# A nanobody against Prophage pi2 protein 07

The surface that the nanobody covers on Prophage pi2 protein 07, from Sporolactobacillus, is largely helical, with an exposed tyrosine and proline among many charged side chains. Loop residues, including a basic stretch near the C-terminus, border it.

Target sequence, possibly one domain of the protein: MENVQIILNEKFLQAEVQKLIRAEMVWWHMDDLRAKTGKSQNWLKDNILYQPRFRKELETFTHFPESQGDKWCFIADKMEQFLKLHFRDIFVQEECKVRRLG

Starting nanobody: QVQLQESGGGLVQAGGSLRLSCAVSGSTISDFYLGWYRQAPGKQREFVASITDDGKTYYRDSVKGRFTISRDNAKNTVYLQMNSLKPEDTAVYYCNAVRYPPGSTIDYYDYWGQGTQVTVSS

Predicted starting complex, target first:
Amino acid sequence: MENVQIILNEKFLQAEVQKLIRAEMVWWHMDDLRAKTGKSQNWLKDNILYQPRFRKELETFTHFPESQGDKWCFIADKMEQFLKLHFRDIFVQEECKVRRLG
Amino acid sequence: QVQLQESGGGLVQAGGSLRLSCAVSGSTISDFYLGWYRQAPGKQREFVASITDDGKTYYRDSVKGRFTISRDNAKNTVYLQMNSLKPEDTAVYYCNAVRYPPGSTIDYYDYWGQGTQVTVSS
Repeated sequence: MENVQIILNEKFLQAEVQKLIRAEMVWWHMDDLRAKTGKSQNWLKDNILYQPRFRKELETFTHFPESQGDKWCFIADKMEQFLKLHFRDIFVQEECKVRRLG
Repeated sequence: QVQLQESGGGLVQAGGSLRLSCAVSGSTISDFYLGWYRQAPGKQREFVASITDDGKTYYRDSVKGRFTISRDNAKNTVYLQMNSLKPEDTAVYYCNAVRYPPGSTIDYYDYWGQGTQVTVSS
């Protein structure tokens, strides 16, 4: 069963691998971020993208749209790492924070 | 010691204009990112507009073209010009100032004002 099943499905598996390669993105746009997180564009803007505490870090891998027709762009692996690292911080709705260096 | 004080809120009819001011005391603002956020009753705080230390501006889609953020570093003040106001713009508007230490992308100081009420009547 194992060897026969693997051999019989090889063309199918090669086709699926090529789809995954072609669908793999180095850059994400807003629709990709929405799909990966399951959140609306406004939720993402309000809770992540325009949150002051994340801004400087986001700027290292995010293009913020600056004019009409300009689109969000993210380095995909960096955004994924960011989302995993900050998961708890993203879901904590706090009022004002005061943070001091020292 | 850094304090932010908003002013310029009030009651205005739909289609009208208001200009919000946020005076910053306790520090110069030239290296701050500045912004305006708003919160309506029963809703979470949402982004309205921001301006970087080098003058780049960003807006929530629903206010783009109607609102203009600006800064006057000599007066230590940030402004929000709000035109063509709609009832859905009704909220408490908060001023925000953020400084990022050199060499860090994670650390920050942020400061918030007490808010100013904007009410747009239908």

Numbering runs sequentially along each chain rather than following an antibody scheme. All structures and changes in binding described here are computed predictions, not measurements. Each trial is compared with the baseline, the best design up to that point, and substitutions always refer to the binder.

## CDR3 and the basic side of the target

Trial 1, Tyr109→Asp in CDR3, leaves predicted binding about the same, and the baseline stays. The tyrosine rests against target Leu101, whereas the aspartate finds no lasting partner. The leucine contact therefore appears dispensable.

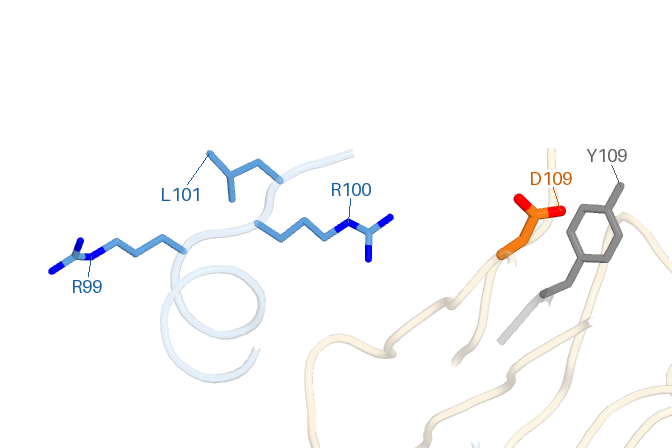
Tyr109→Asp near target Arg99, Arg100 and Leu101, with the old side chain in gray, the new one in orange and target residues in blue. These views use one predicted model apiece and draw its polar contacts as dashes; the description keeps to bonds found in a majority of the models.

In trial 2, the neighbouring Tyr108→Glu is predicted to weaken binding and is not kept. The tyrosine lies against target Arg53. Glutamate might seem a natural partner for arginine, but this variant cannot be placed reliably on the target. A plausible reading is that the arginine suits a broad ring to lie against, which a carboxylate cannot supply.

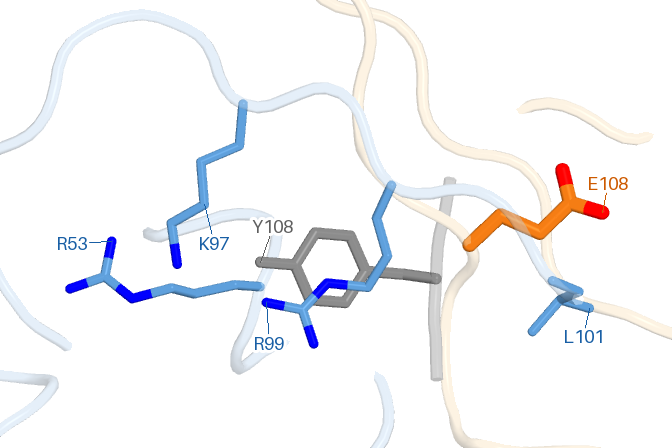
Tyr108→Glu laid onto the earlier design's pose, with target Arg53, Lys97, Arg99 and Leu101.

Trial 3, Tyr109→His, makes no appreciable difference to computed binding, so the tyrosine remains. The smaller ring only grazes target Leu101, while binder Tyr100 gains a hydrogen bond to the backbone of target Lys56. As with aspartate, little seems to depend on position 109.

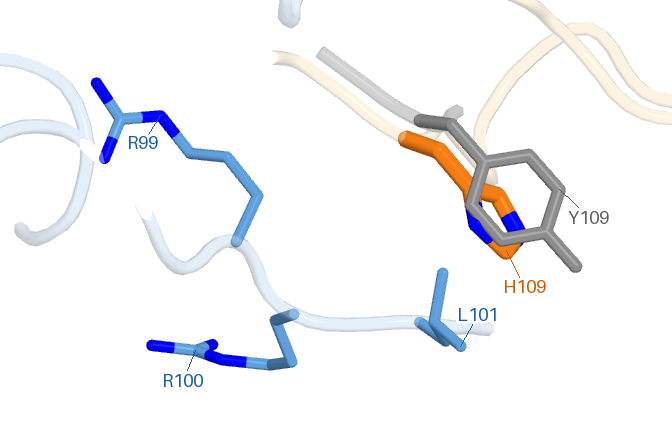
Tyr109→His with target Arg99, Arg100 and Leu101.

## Around target Pro52 and Arg55

With Val98→Lys in CDR3, trial 4 is predicted to bind much more weakly and is dropped. Valine makes a compact, nonpolar contact with target Pro52. The lysine variant has no dependable bound arrangement, perhaps because a long, positive side chain fits poorly by the proline and close to target Arg53.

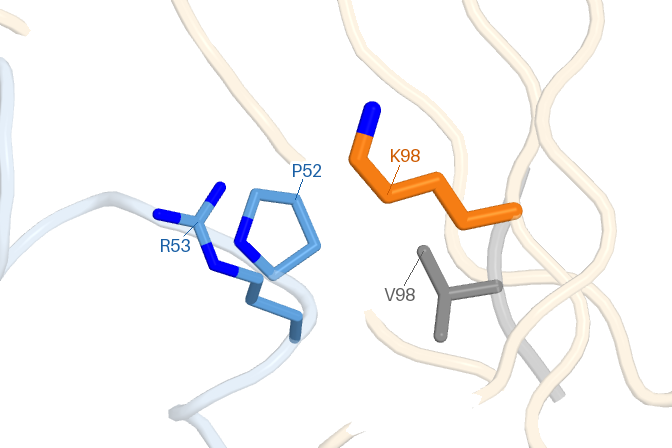
Val98→Lys with target Pro52 and Arg53.

Trial 5 makes Tyr33→Lys in CDR1, and computed binding goes down sharply, leaving the baseline in place. Tyr33 leans on target Arg55 and hydrogen-bonds to target Lys56 and Glu59. With lysine, the placement of the binder becomes uncertain. Losing the ring and bringing positive charge toward the basic side chains could both contribute.

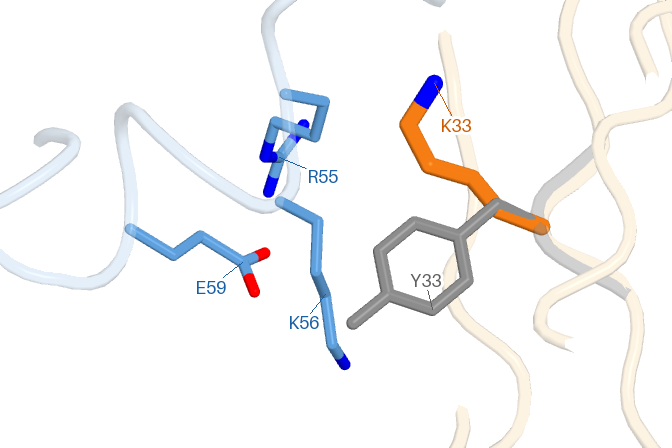
Tyr33→Lys laid onto the earlier design's pose, with target Arg55, Lys56 and Glu59.

Trial 6, Ser50→Tyr in CDR2, is predicted to bind more tightly and becomes the baseline. Serine only brushes target Arg55. The new tyrosine hydrogen-bonds to that arginine and settles against the target's own Tyr50 and Pro52, and binder Tyr100 gains a hydrogen bond to the target Lys56 backbone. In this setting, the ring seems to fill space that serine leaves open.

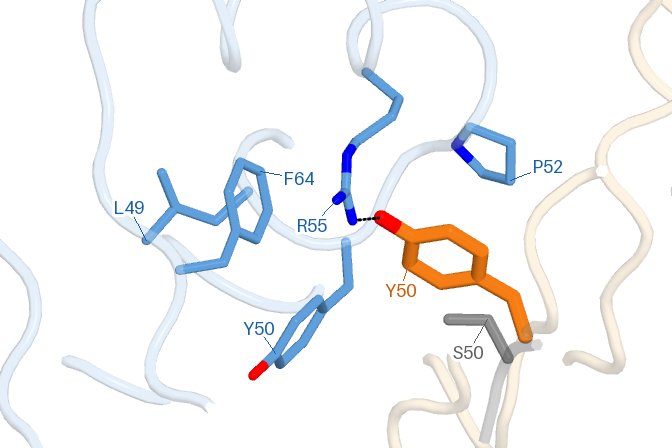
Ser50→Tyr with target Leu49, Tyr50, Pro52, Arg55 and Phe64.

For Tyr33→Asn in trial 7, predicted binding is weaker, and the substitution is discarded. In the current baseline, the ring lies along target Arg55 and Lys56, whereas asparagine scarcely reaches target Pro52 and Arg55. New contacts from binder Ile106 to target Leu101 and from binder Tyr108 to target Arg99 do not make up for it. Since a neutral replacement also loses ground, the ring itself probably matters at position 33.

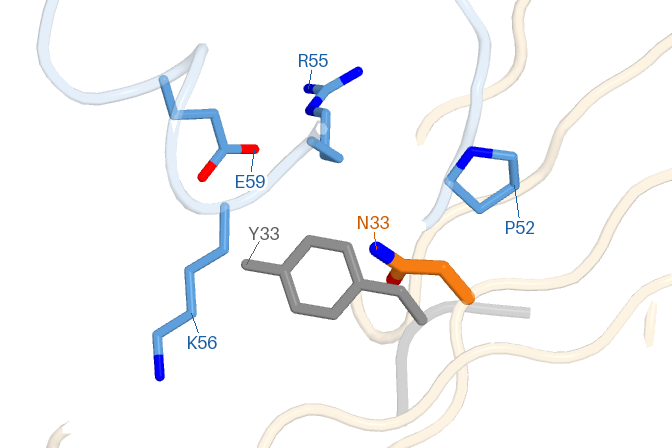
Tyr33→Asn with target Pro52, Arg55, Lys56 and Glu59.

## CDR2 and CDR3 along the helical surface

Trial 8 applies Tyr108→Glu to the baseline carrying binder Tyr50. It is predicted to bind far worse and is not carried forward. Here Tyr108 both lies against target Arg53 and hydrogen-bonds to it, and the glutamate variant again yields no trustworthy placement. Opposite charge alone seems a poor replacement for the ring.

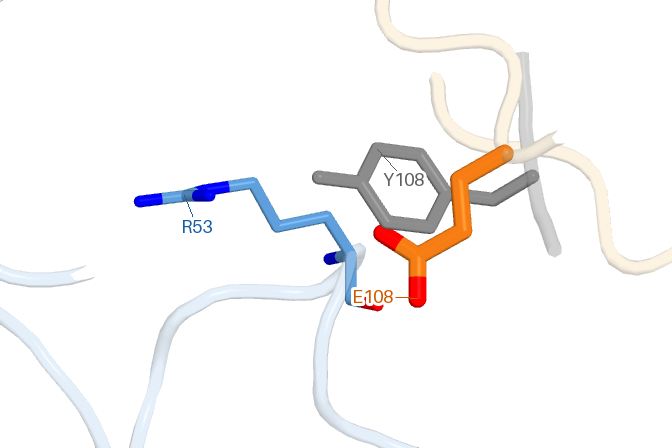
Tyr108→Glu laid onto the earlier design's pose, with target Arg53.

Trial 9 combines Tyr50→Ser/Ile106→Thr, with predicted binding essentially unchanged, and neither is adopted. Serine gives up the tyrosine's contacts with target Tyr50 and Pro52 and merely skims target Arg55. In CDR3, threonine is as marginal a neighbour of target Glu57 as isoleucine is. Binder Tyr33 gains a hydrogen bond to target Lys56, while binder Tyr37, Phe47 and Val98 each lose some contact. These contacts do not explain why undoing trial 6 costs nothing here, and the two substitutions cannot be separated.

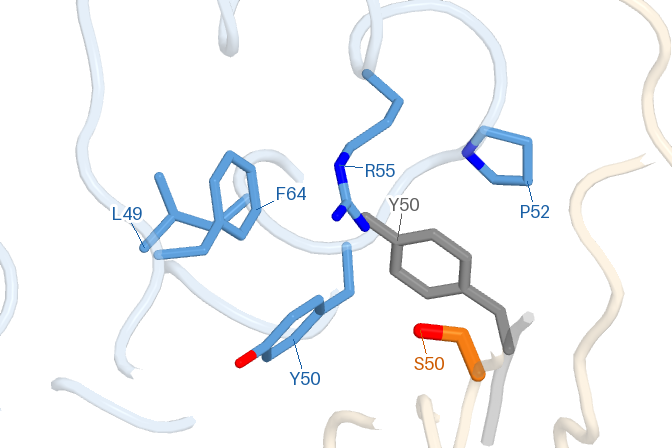
Tyr50→Ser with target Leu49, Tyr50, Pro52, Arg55 and Phe64.

In trial 10, Tyr100→Gln in CDR3 is predicted to bind more weakly, so the baseline holds. Tyr100 fits against target Arg53 and Lys56 and hydrogen-bonds to the backbone of target Pro52, Arg53, Arg55 and Lys56. Glutamine keeps only the side-by-side contact with the lysine, and binder Thr105 loses its contact with that residue. The cost could come from the missing ring, the missing hydrogen bonds or both.

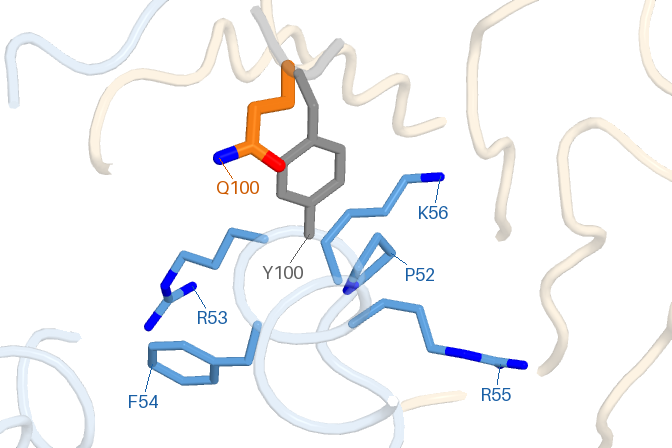
Tyr100→Gln with target Pro52, Arg53, Phe54, Arg55 and Lys56.

Trial 11, Tyr100→Phe/Ile106→Thr, leaves computed binding roughly level, and the pair is not retained. Phenylalanine has no hydroxyl and loses the backbone hydrogen bonds, but still sits against target Arg53 and Lys56. Thr106 now lies against target Glu57, and binder Tyr108 reaches target Arg100. Set beside glutamine, this suggests that the ring matters more than the hydroxyl, although the threonine may be offsetting a loss.

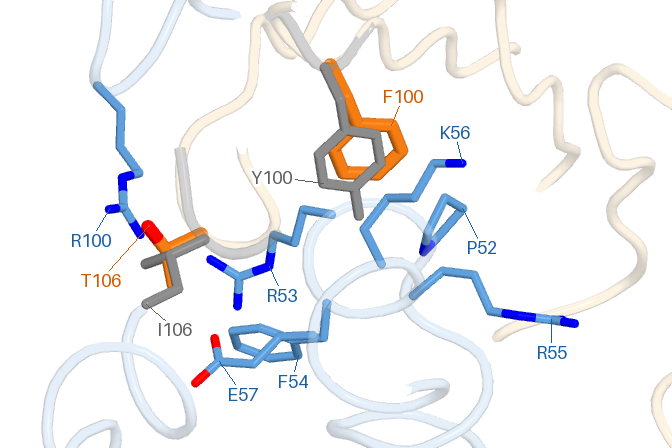
Tyr100→Phe/Ile106→Thr with target Pro52 through Glu57 and Arg100.

With Tyr58→Asp in CDR2, trial 12 is predicted to bind worse and is set aside. Tyr58 spans target Tyr50, Arg55 and Phe64 and hydrogen-bonds to the arginine. Aspartate touches and hydrogen-bonds to target Tyr50 but no longer engages the other two. Binder Asp61 gains a hydrogen bond to target Gln41, yet binder Tyr37, Tyr50 and Val98 lose contacts with target Gln51, Pro52 and Arg53, respectively. A short acid seems unable to cover this broad, partly aromatic patch.

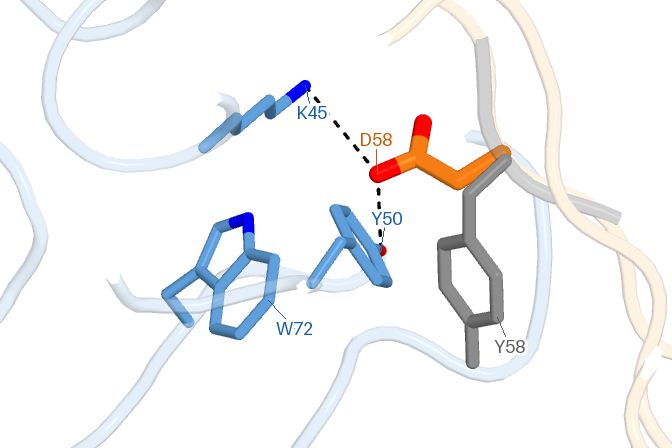
Tyr58→Asp, with the old binder laid onto the new pose, beside target Lys45, Tyr50 and Trp72.

Trial 13, Tyr50→Arg, is predicted to weaken binding greatly, and the tyrosine stays. Its contacts with target Tyr50, Pro52 and Arg55 give way to a complex that cannot be modelled with confidence. Because serine is tolerated here, loss of the ring is an unlikely full explanation. A long, positive side chain next to target Arg55 is the more probable cause.

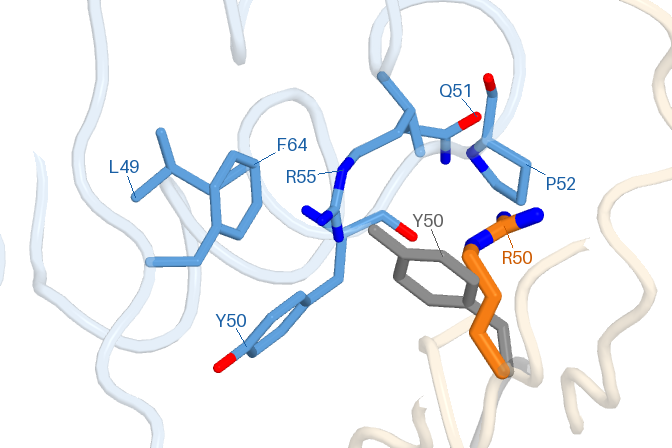
Tyr50→Arg laid onto the earlier design's pose, with target Leu49 through Pro52, Arg55 and Phe64.

## The CDR loops and the rim around target Arg53

Trial 14 introduces Pro101→Leu/Asp110→Glu in CDR3. Computed binding goes up, and both enter the baseline. Neither proline nor leucine at binder position 101 has a persistent target contact, and Glu110, like the aspartate, only approaches target Arg53 and Lys97. The contacts do not explain the gain. Altered loop flexibility or a longer acidic reach might contribute, but neither substitution is tested alone.

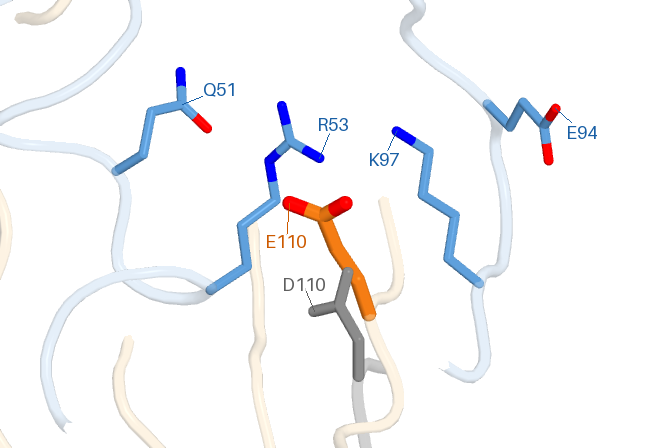
Asp110→Glu with target Gln51, Arg53, Glu94 and Lys97.

In trial 15, Thr52→Asp/Tyr108→Arg is predicted to weaken binding and is not kept. In CDR2, the threonine's faint contact with target Arg55 disappears. Tyr108 lies against target Arg53 and Arg99, whereas Arg108 forms a salt bridge with target Asp89 and hydrogen-bonds to the Arg53 backbone, while pressing against that like-charged side chain.

The binder also shifts. Its Glu110 pairs with target Arg53 and its Gln44 hydrogen-bonds to target Trp43, but its Phe47 and Tyr58 lose contact with target Asp46 and Phe64, respectively. The new salt bridges apparently do not repay the disturbance, and neither substitution can be singled out as the cause.

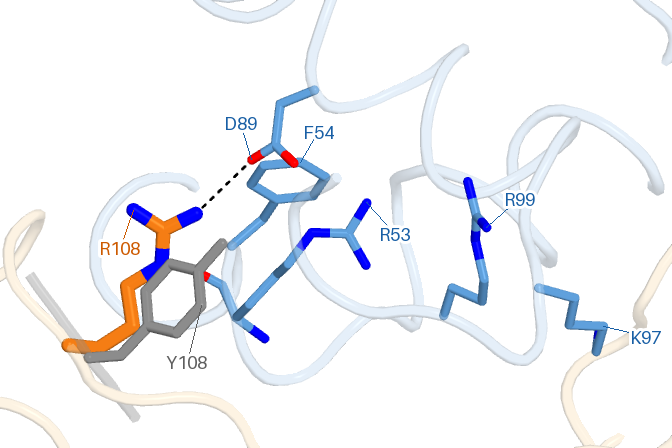
Tyr108→Arg with target Arg53, Phe54, Asp89, Lys97 and Arg99.

For Tyr50→Arg/Asp107→Glu in trial 16, predicted binding is much weaker, and the baseline stands. Binder Tyr50 again gives up its place by target Tyr50, Pro52 and Arg55, while Asp107 in CDR3 has only glancing contact with target Arg99, Arg100 and Leu101. The variant has no reliable placement. Arginine alone has a similar effect in trial 13, so it is the likely cause, and little can be learned about Glu107.

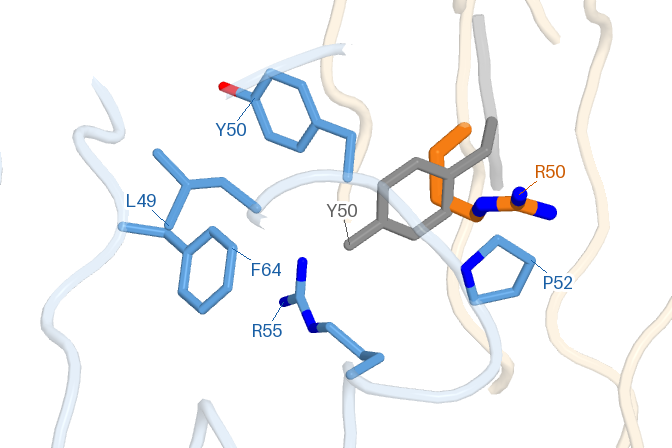
Tyr50→Arg with target Leu49, Tyr50, Pro52, Arg55 and Phe64.

Trial 17 makes Tyr50→Ser by itself, which is predicted to strengthen binding and becomes the baseline. Serine loses the hydrogen bond to target Arg55, but now hydrogen-bonds to the backbone of target Tyr50 and sits against target Pro52. Binder Thr52, Arg60 and Thr105 gain contacts with target Arg55, Asp46 and Thr60, respectively. Binder Tyr33 loses target Lys56, and binder Tyr37 loses target Pro52 and its hydrogen bond to the target Tyr50 backbone.

This reverses the preference seen in trial 6. The two comparisons differ in the binder's Leu101 and Glu110, so the better residue at position 50 appears to depend on the rest of the design, perhaps through small changes in seating.

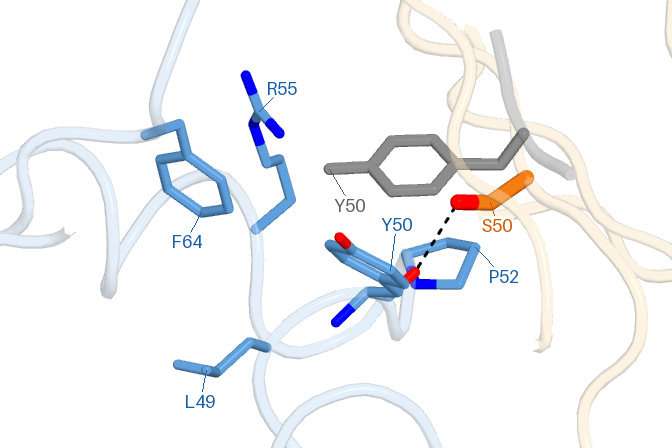
Tyr50→Ser with target Leu49, Tyr50, Pro52, Arg55 and Phe64.

Trial 18, Leu34→Phe in CDR1, is predicted to bind better and is carried forward. Both side chains have only marginal contact with target Pro52, so direct contacts do not account for the improvement. The larger side chain may support the loop from within the nanobody.

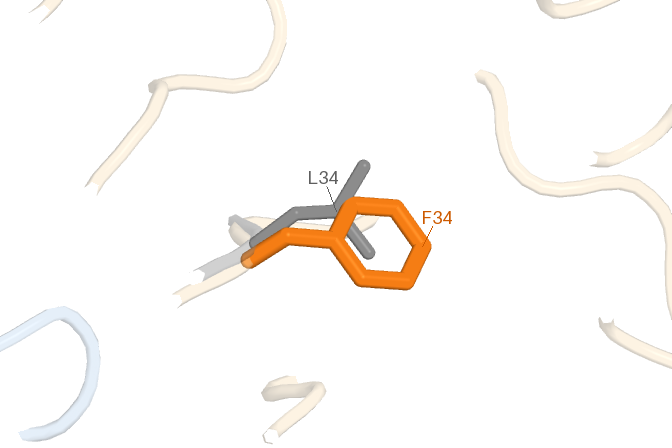
Leu34→Phe, with no target residue close enough to be drawn.

## What the target favors

The best design overall is that of trial 18, which differs from the start by Leu34→Phe/Pro101→Leu/Asp110→Glu. It is predicted to bind far more tightly than the starting nanobody, and its interface is modelled with confidence.

Final nanobody: QVQLQESGGGLVQAGGSLRLSCAVSGSTISDFYFGWYRQAPGKQREFVASITDDGKTYYRDSVKGRFTISRDNAKNTVYLQMNSLKPEDTAVYYCNAVRYLPGSTIDYYEYWGQGTQVTVSS

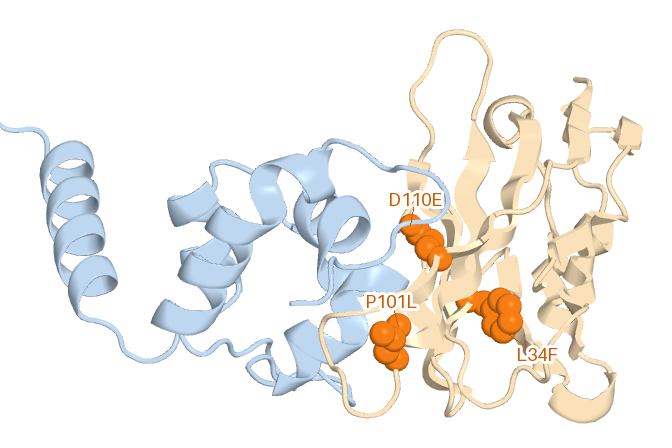
The whole final complex, with the target in pale blue, the binder in pale orange and side chains that differ from the start as orange spheres.

The predictions favor aromatic rings laid against the target's proline and long basic side chains. Binder Tyr33 covers target Pro52 and Arg55, Tyr58 spans target Tyr50, Arg55 and Phe64, Tyr100 meets target Lys56 and the nearby backbone, and Tyr108 rests on target Arg53. Phenylalanine appears acceptable at binder position 100, at least alongside Thr106. Binder position 98 suits a compact nonpolar residue, while position 50 takes serine or tyrosine depending on context.

Binder Tyr37, Phe47 and Arg60 in the framework engage target Gln51, Tyr50 and Asp46, and binder Thr105 makes a backbone hydrogen bond with target Glu57, though none of these is tested by substitution. Binder position 109 looks permissive. Phe34 and the Leu101/Glu110 pair are favored in the binder despite having little direct contact with the target.

The predictions argue against lysine at binder positions 33 and 98 and arginine at 50, all near the target's basic cluster. They also disfavor trading the rings at 33, 58, 100 and 108 for smaller polar or acidic side chains, even where a neighbouring target arginine makes an acid look attractive.